# Shaping a minibinder against a cysteine-rich CPCC domain protein

The starting design was an 86-residue minibinder with four helices and two strands, set against a cysteine-rich CPCC domain-containing protein from Bacillota.

Target sequence: MSKKEYKYLPEVKSREIISNQSNDEVYVKGNSPCPCCGFITIPNNGNALSYVCPVCLWEIDLFLKSDNEASDLNHGLTLIEARKNYKDYGAVLYNLKEYSREPLEKEYPNK

Starting design: MEDIRRFFEVLKARAGELGISEQEQRIIRRLVAAVEQGRPRVQIEPGEYLNIENLSEESRRYIIRKTREDPEEALRRLLELVRSLQ

In silico complex, binder last:
């Protein structure tokens, strides 16, 4: 019967608020540079579709084939445009600036 | 990845009709991508994450299968889930 296709809804236990910087509460550490701001904020070696960079707020779009392709996940912005916006005012879009943050010490790309 | 891309297109196409807000759309996309890629957390708001490490394997397989085989149904169920977090 078609009604027998009821499935379990995902069981989601809790929200975590990662607002302080204690080691136990900061699980999102980048393995890779964000393609927009360049800070090491993107987990899973960059394979993190729809992950939002906490510094510049670029949403990772693994479907992009070039830096000048418009991203559906980023309101039609290209990476070229987003990078310029970040340089100009610290986020991919001006109305998102209030949600951005400065990179953490460990997020700087260096050896 | 093509299955997720197709699901994202369904979400975009149906968001207006189903009254899915921009924020709800972002959370749905993040949830599906995180489940598919085995990532442990889904961003709800800046600095606020939903822990999905304890999703059962059955739930993970259900989400992955439904987004591929019946994206309209998957969308409806995921919307219910996201709204229940409010």

The binder's first two helices covered a hydrophobic patch formed by the target's Leu49, Phe63 and Leu73, with salt bridges to the target's Glu59 and Asp72. Its second strand and adjoining loop paired with the target backbone from Ser14 to Ile18, while its last two helices rested near the target's N-terminus.

All structures and binding outcomes here were predicted by computer, not measured. Each candidate was made from the running best and compared with it.

## The helical face and the neighbouring strands

The first candidate combined I4L in helix 1 with Q37L in helix 2, and it ranked far higher than the start. The binder's Gln37 had hydrogen-bonded to the target's Asn47 and Leu49, whereas Leu37 lay against the target's Ala48 and Leu49. Binder position 4 touched Leu49 both before and after. Nonpolar contact may have suited this loop better, but the pose shifted and neither change was tested alone. Both were carried forward.

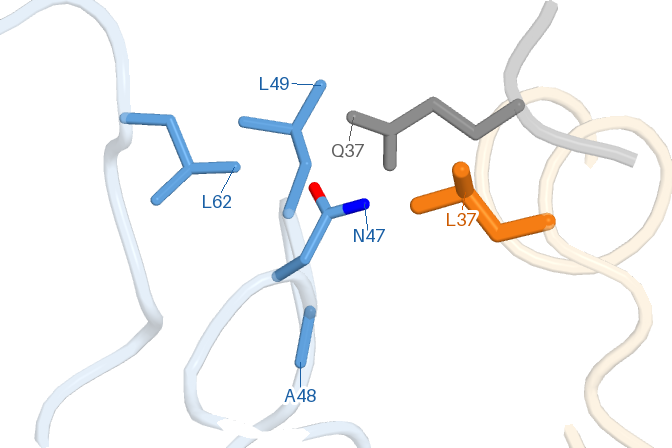
Q37L near the target's Asn47, Ala48 and Leu49, with the old side chain gray, the new one orange and target residues blue. Here and below, any dashes link polar atoms that lie close in one sampled model; the text follows the consensus of the predictions, so the two can differ.

Changing the same positions again, with L4Y and L37R, was expected to reduce affinity sharply. The binder's Tyr4 still met the target's Leu49, but Arg37 traded the target's Ala48 and Leu49 for glancing contact with Asn44 and Asn47. The binder's Ala33 also lost Leu49, suggesting poorer coverage of the patch. Both leucines stayed.

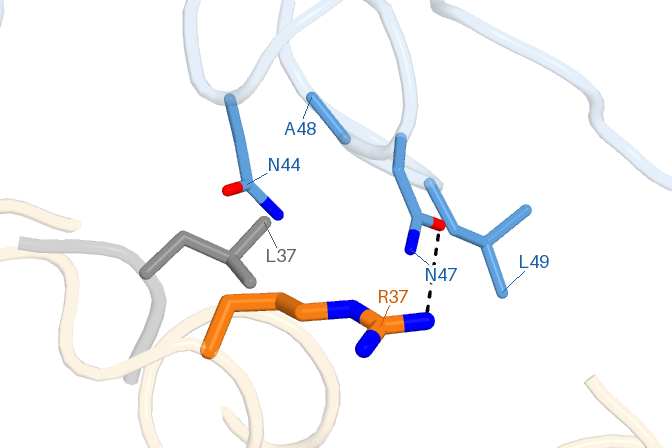
L37R beside the target's Asn44, Asn47, Ala48 and Leu49.

Next came R39S in a loop, L50A in strand 2 and L81Y in helix 4, which together ranked far lower and were dropped. Serine lost the binder Arg39's hydrogen bond to the target's Leu49 backbone and its contact with Tyr51. Alanine no longer reached the target's Ile17, while tyrosine kept contact with the target's Val12. Shortening two interface side chains was a plausible cause, although the pose also moved.

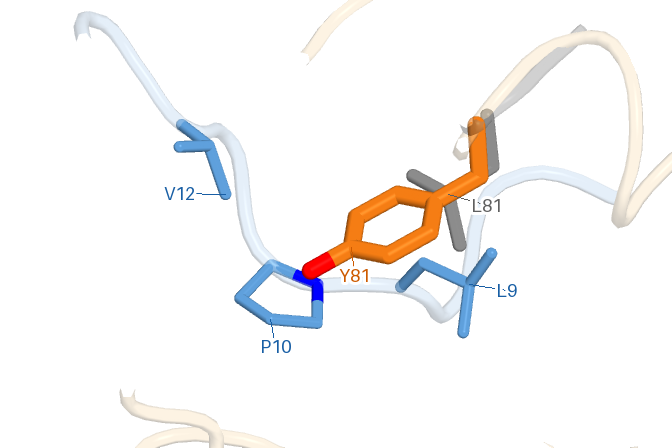
L81Y near the target's Leu9, Pro10 and Val12, with the old binder laid onto the new pose.

K12R in helix 1, paired with Q43P in strand 1, ranked far below the running best. The binder's Lys12 had formed a salt bridge with the target's Asp72, and Gln43 had touched the target's Val52. The candidate could not be placed reliably on the target and was discarded. Proline lacks a backbone amide hydrogen and may have disrupted the strand, though the arginine could also have contributed.

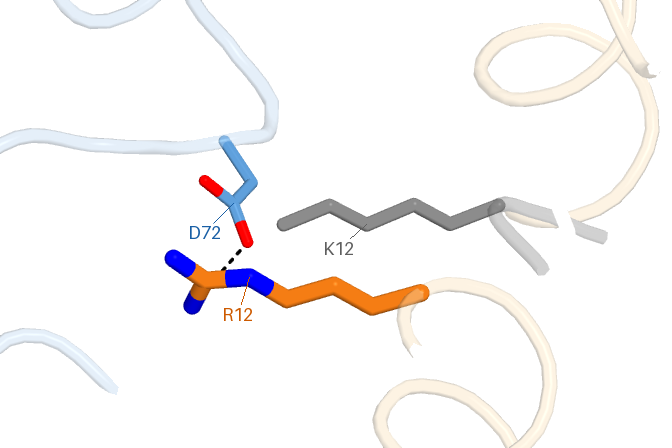
K12R with the target's Asp72.

## The loop after strand 2 and the helix 2 arginines

L55Q, in the loop after strand 2, was expected to enhance affinity. The binder's Leu55 had only grazed the target's Val12. Gln55 settled against the target's Pro10 and Glu11 and hydrogen-bonded to the Glu11 backbone. An amide can satisfy an exposed backbone group as leucine cannot, which probably helped. The pose shifted too, and the binder's Arg41 regained a salt bridge to the target's Glu16. This became the running best.

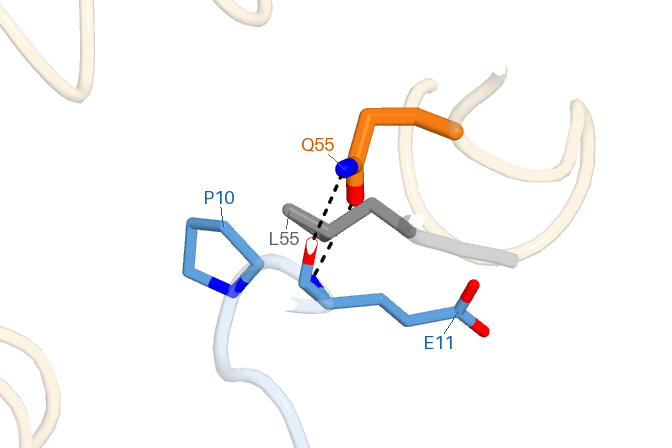
L55Q beside the target's Pro10 and Glu11, with the old binder laid onto the new pose.

A candidate carrying R29H in helix 2 and E53L in that same loop ranked much lower. The binder's His29 still touched the target's Leu73, and Leu53 even gained a backbone hydrogen bond with the target's Glu11. The cost may have arisen in helix 1, where the binder's Leu4 and Phe8 lost the target's Leu49 and Leu73, respectively. Neither change was kept.

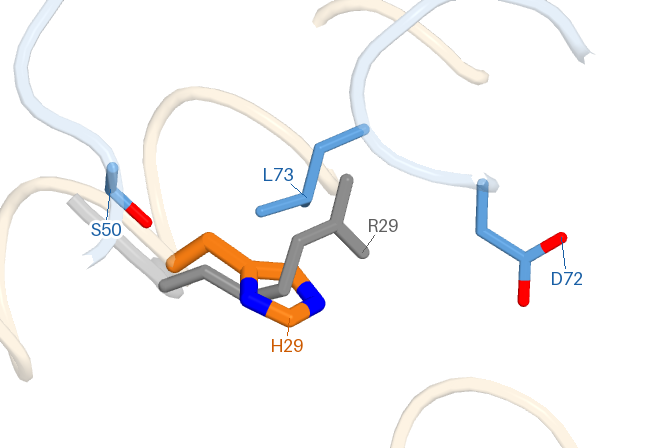
R29H near the target's Ser50, Asp72 and Leu73.

With R30K alone, predicted affinity fell steeply. The binder's Arg30 had lain against the target's Ser50 and Glu59 while forming a salt bridge with the latter. Lysine preserved the bridge but lost the close fit. Positive charge alone was apparently insufficient, perhaps because arginine's longer reach and flat guanidinium group also mattered. Arg30 stayed.

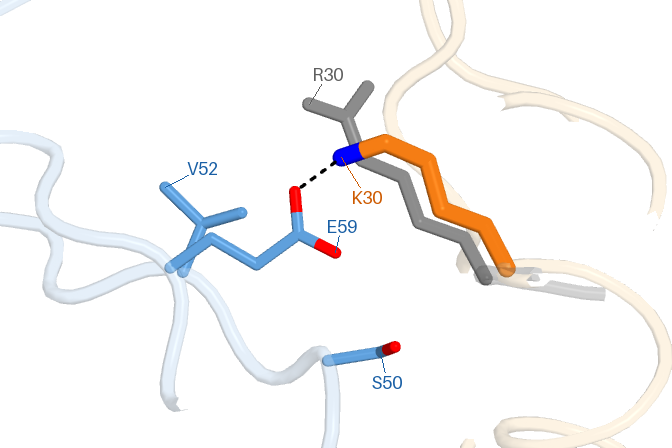
R30K with the target's Ser50, Val52 and Glu59.

## Around the target's Leu49

L4K and A33S, one in each of the first two helices, ranked far lower and were set aside. Both original side chains had rested on the target's Leu49. The binder's Ser33 now hydrogen-bonded to that residue's backbone, but Lys4 merely skimmed the patch. The new bond probably could not repay the loss of nonpolar cover.

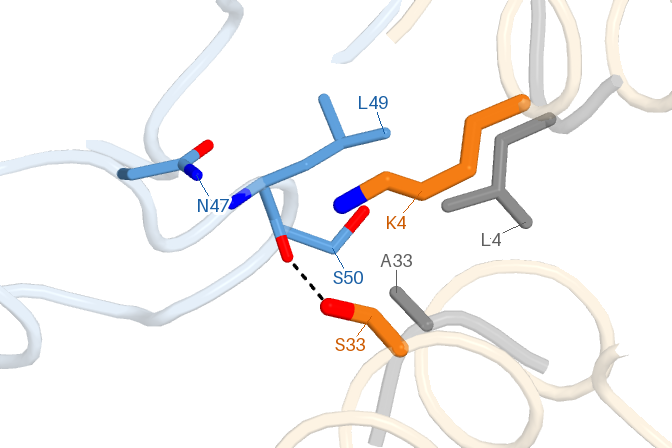
A33S and L4K near the target's Asn47, Leu49 and Ser50.

F8Y in helix 1 left the ranking essentially unchanged. Tyrosine kept the ring's contacts with the target's Leu49, Phe63 and Leu73 and added a hydrogen bond to Ser50, while the binder's Arg30 lost touch with that serine. The bond may only have offset this loss, or the cost of taking a hydroxyl out of water. The running best retained Phe8.

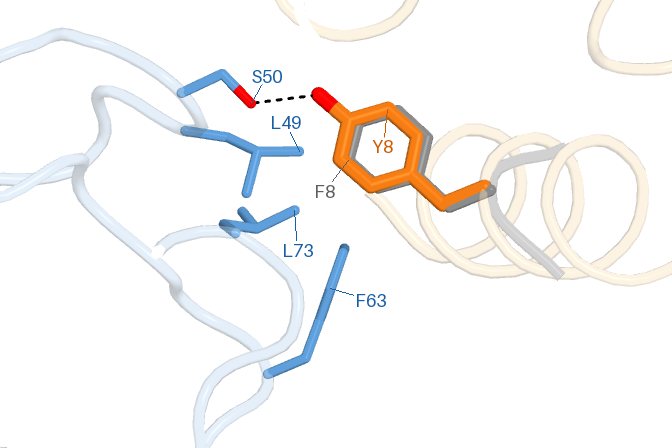
F8Y among the target's Leu49, Ser50, Phe63 and Leu73.

## The strands and their flanking loops

I44V in strand 1 and E48M in strand 2 together ranked about level with the running best and were not adopted. Valine lost contact with the target's Arg15, and methionine gave up both a salt bridge to Arg15 and contact with the target's Ile17. The binder's Asn51 gained contact with the target's Glu16, but the contacts did not clearly explain why the losses cost so little.

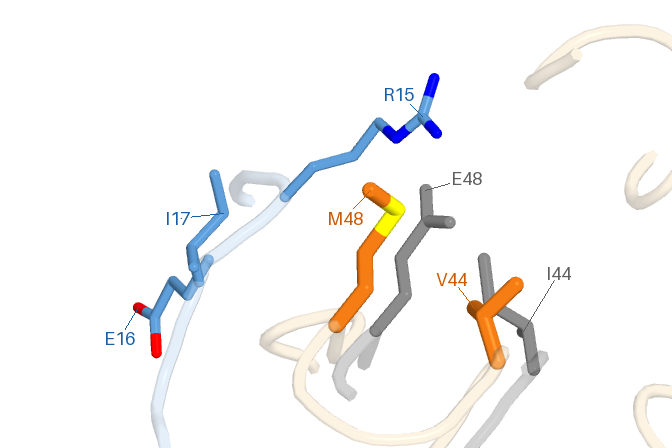
E48M and I44V beside the target's Arg15, Glu16 and Ile17.

The pairing of I52V, just after strand 2, with E58D in helix 3 was expected to reduce affinity greatly. Each change removed one carbon. The binder's Val52 still touched the target's Val12, and position 58 had no stable target contact in either form. Elsewhere, the binder's Arg30 lost its close fit against the target's Ser50 and Glu59, but nothing local explained the drop. The pair was dropped.

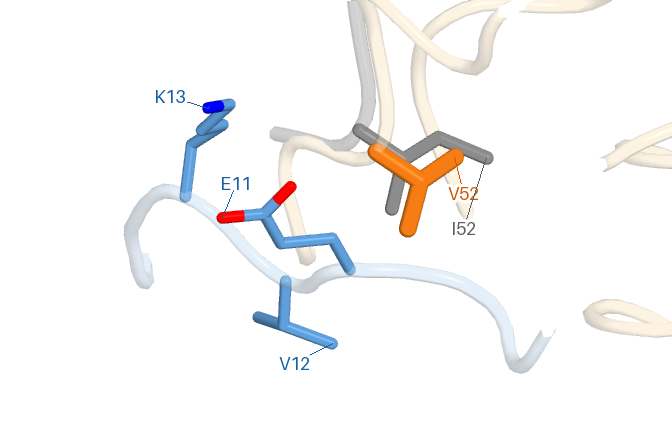
I52V near the target's Glu11, Val12 and Lys13.

R39V, in the loop after helix 2, made no real difference to the ranking. Valine kept contact with the target's Ala48 and Tyr51 but could not reproduce arginine's hydrogen bond to the Leu49 backbone. The binder's Leu37 picked up contacts with the target's Asn44, Asn47 and Leu49, possibly compensating. The running best was unchanged.

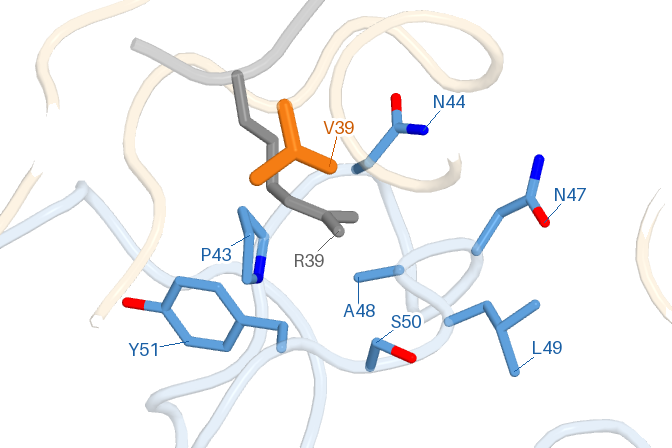
R39V with the target's Ala48, Leu49, Tyr51 and their neighbours.

Combining L50H in strand 2 with L85K in helix 4 gave a candidate that ranked far lower. The binder's His50 still met the target's Val12 and Arg15, but Lys85 only brushed them, and its backbone hydrogen bond to Arg15 was gone. Polar replacements may have weakened a hydrophobic cluster here, so that both ends sat less snugly. Both leucines were retained.

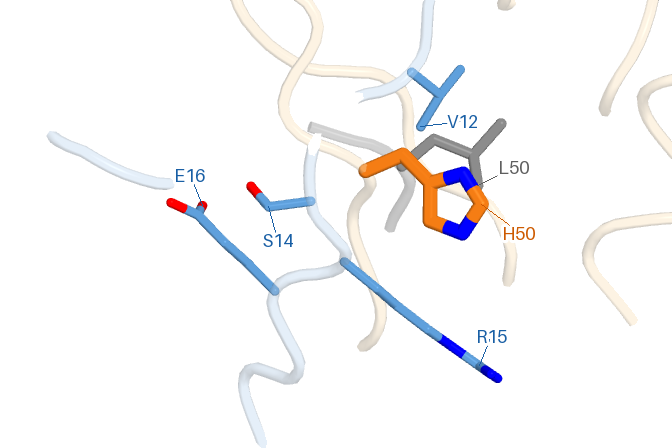
L50H beside the target's Val12, Ser14, Arg15 and Glu16.

On its own, L50R was expected to reduce affinity substantially. Arginine kept contact with the target's Val12 and Arg15 but brought a positive charge close to the latter, and the binder's Arg41 lost its salt bridge to the target's Glu16. Repulsion probably contributed, though the alanine and histidine candidates hinted at a broader need for nonpolar bulk. Leu50 stayed.

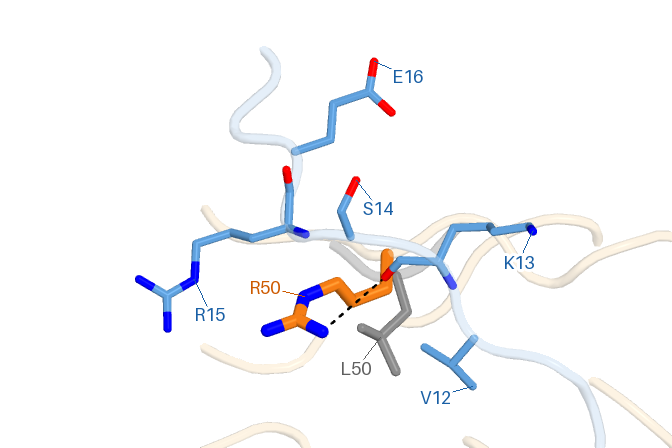
L50R along the target's Val12 to Glu16, including Arg15.

V35I in helix 2, R39V in the following loop and I44Y in strand 1 together ranked higher. The binder's Ile35 and Tyr44 offered larger side chains to the same target partners, Pro10 and Arg15 respectively, while Val39 kept only faint contact with the target's Tyr51. Since R39V alone had been neutral, the gain may have come from fuller contact with the proline or from an aromatic ring beside the arginine, but neither was isolated. All three were carried forward.

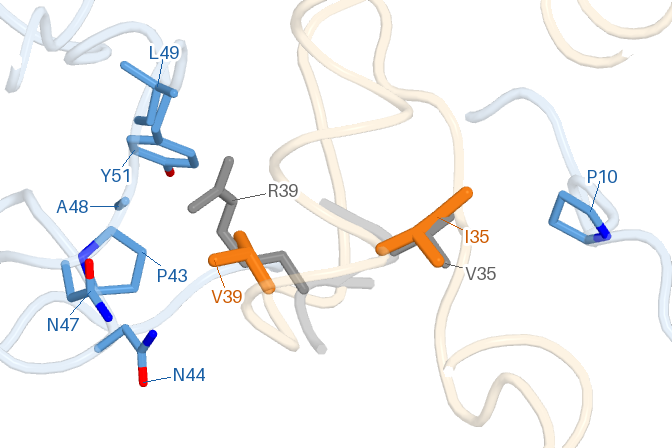
R39V and V35I with the target's Pro10, Ala48, Leu49 and Tyr51.

## Helix 2 and the turn between the strands

R30E ranked far below this new running best and was discarded. The binder's Arg30 had touched the target's Val52 and formed a salt bridge with Glu59. Glutamate held no lasting contact, and the pose shifted. Presenting one carboxylate to another probably replaced attraction with repulsion.

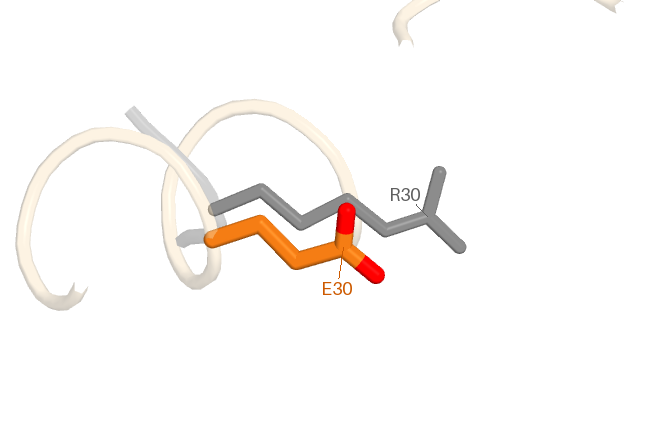
R30E, with the old binder laid onto the new pose and no target residue close enough to be drawn.

For L37V in helix 2 with P46S in the turn, the prediction was a large reduction in affinity. The binder's Val37 lost the target's Ala48 and scarcely reached Asn44 and Asn47, while Ser46 maintained contact with the target's Tyr99. Valine's shorter reach, or a looser turn without proline, could have been responsible. Neither change was kept.

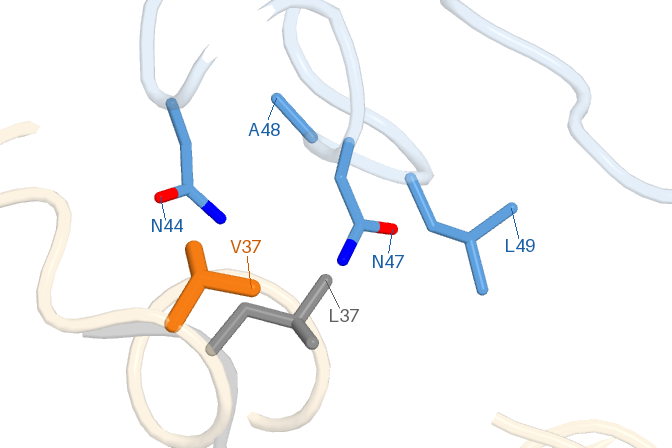
L37V near the target's Asn44, Asn47, Ala48 and Leu49.

L31I in helix 2 ranked about the same and was not adopted. Neither side chain made consistent contact with the target, so exchanging these similar residues presumably left the interface undisturbed.

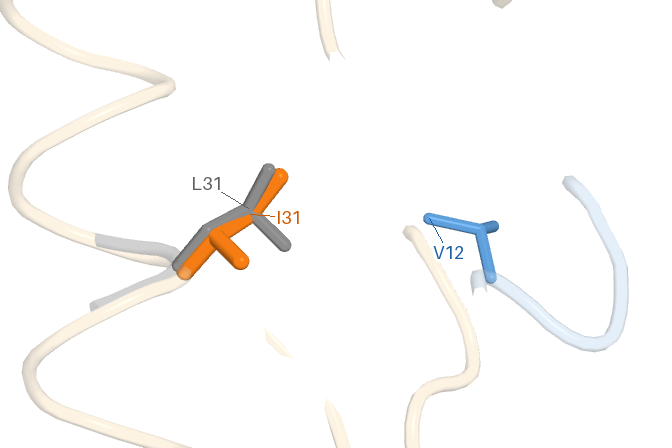
L31I with the target's Val12.

G47I, in the turn, was expected to reduce affinity severely. The binder's Gly47 had made a backbone hydrogen bond with the target's Ile18, and with isoleucine there was no dependable binding pose. Glycine can adopt backbone angles that a branched residue resists, so the turn may have been distorted. Gly47 stayed.

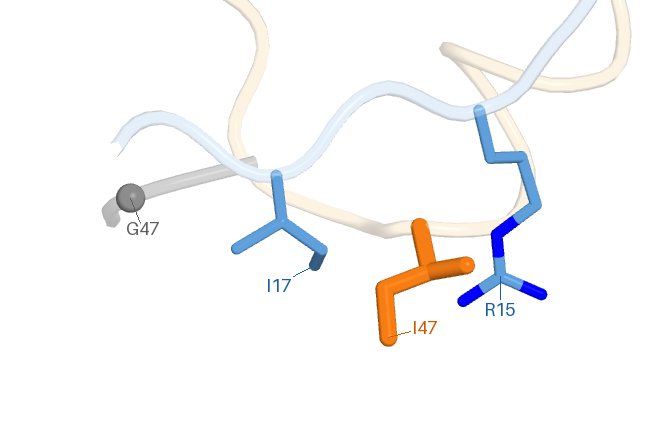
G47I near the target's Arg15 and Ile17, with the variant laid onto the earlier design's pose.

## The whole interface

The best design overall carried I4L, V35I, Q37L, R39V, I44Y and L55Q. It ranked far higher than the start, and its interface was predicted with confidence.

Final design: MEDLRRFFEVLKARAGELGISEQEQRIIRRLVAAIELGVPRVQYEPGEYLNIENQSEESRRYIIRKTREDPEEALRRLLELVRSLQ

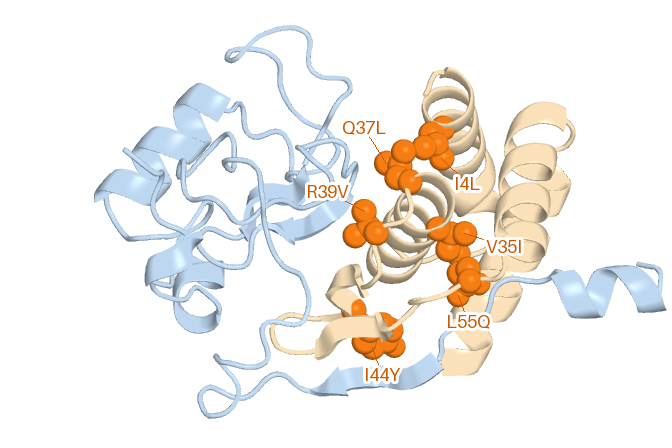
The final complex, with the target pale blue, the binder pale orange and side chains that differ from the start as orange spheres.

On the helical face, the predictions favored nonpolar cover for the target's Ala48, Leu49 and Phe63, supplied by leucines at binder positions 4 and 37 and an aromatic ring at 8. Beside that patch, they favored arginine at 30, over lysine or glutamate, facing the target's Glu59. The binder's Lys12 remained paired with the target's Asp72.

Along the target's strand, they favored backbone pairing through the binder's Gly47, Tyr49 and Asn51, with leucine at 50. Glutamine suited position 55, where it reached the target's Glu11 backbone, and the binder's Ile35 and Tyr44 were favored as part of a group. Binder positions 31, 39 and 48 appeared more tolerant.

The predictions argued against positive charge at 50, negative charge at 30 and branched bulk at 47. Less directly, combined changes warned against proline in strand 1 and against polar or shortened side chains over the target's hydrophobic patch, even when a new hydrogen bond came with them.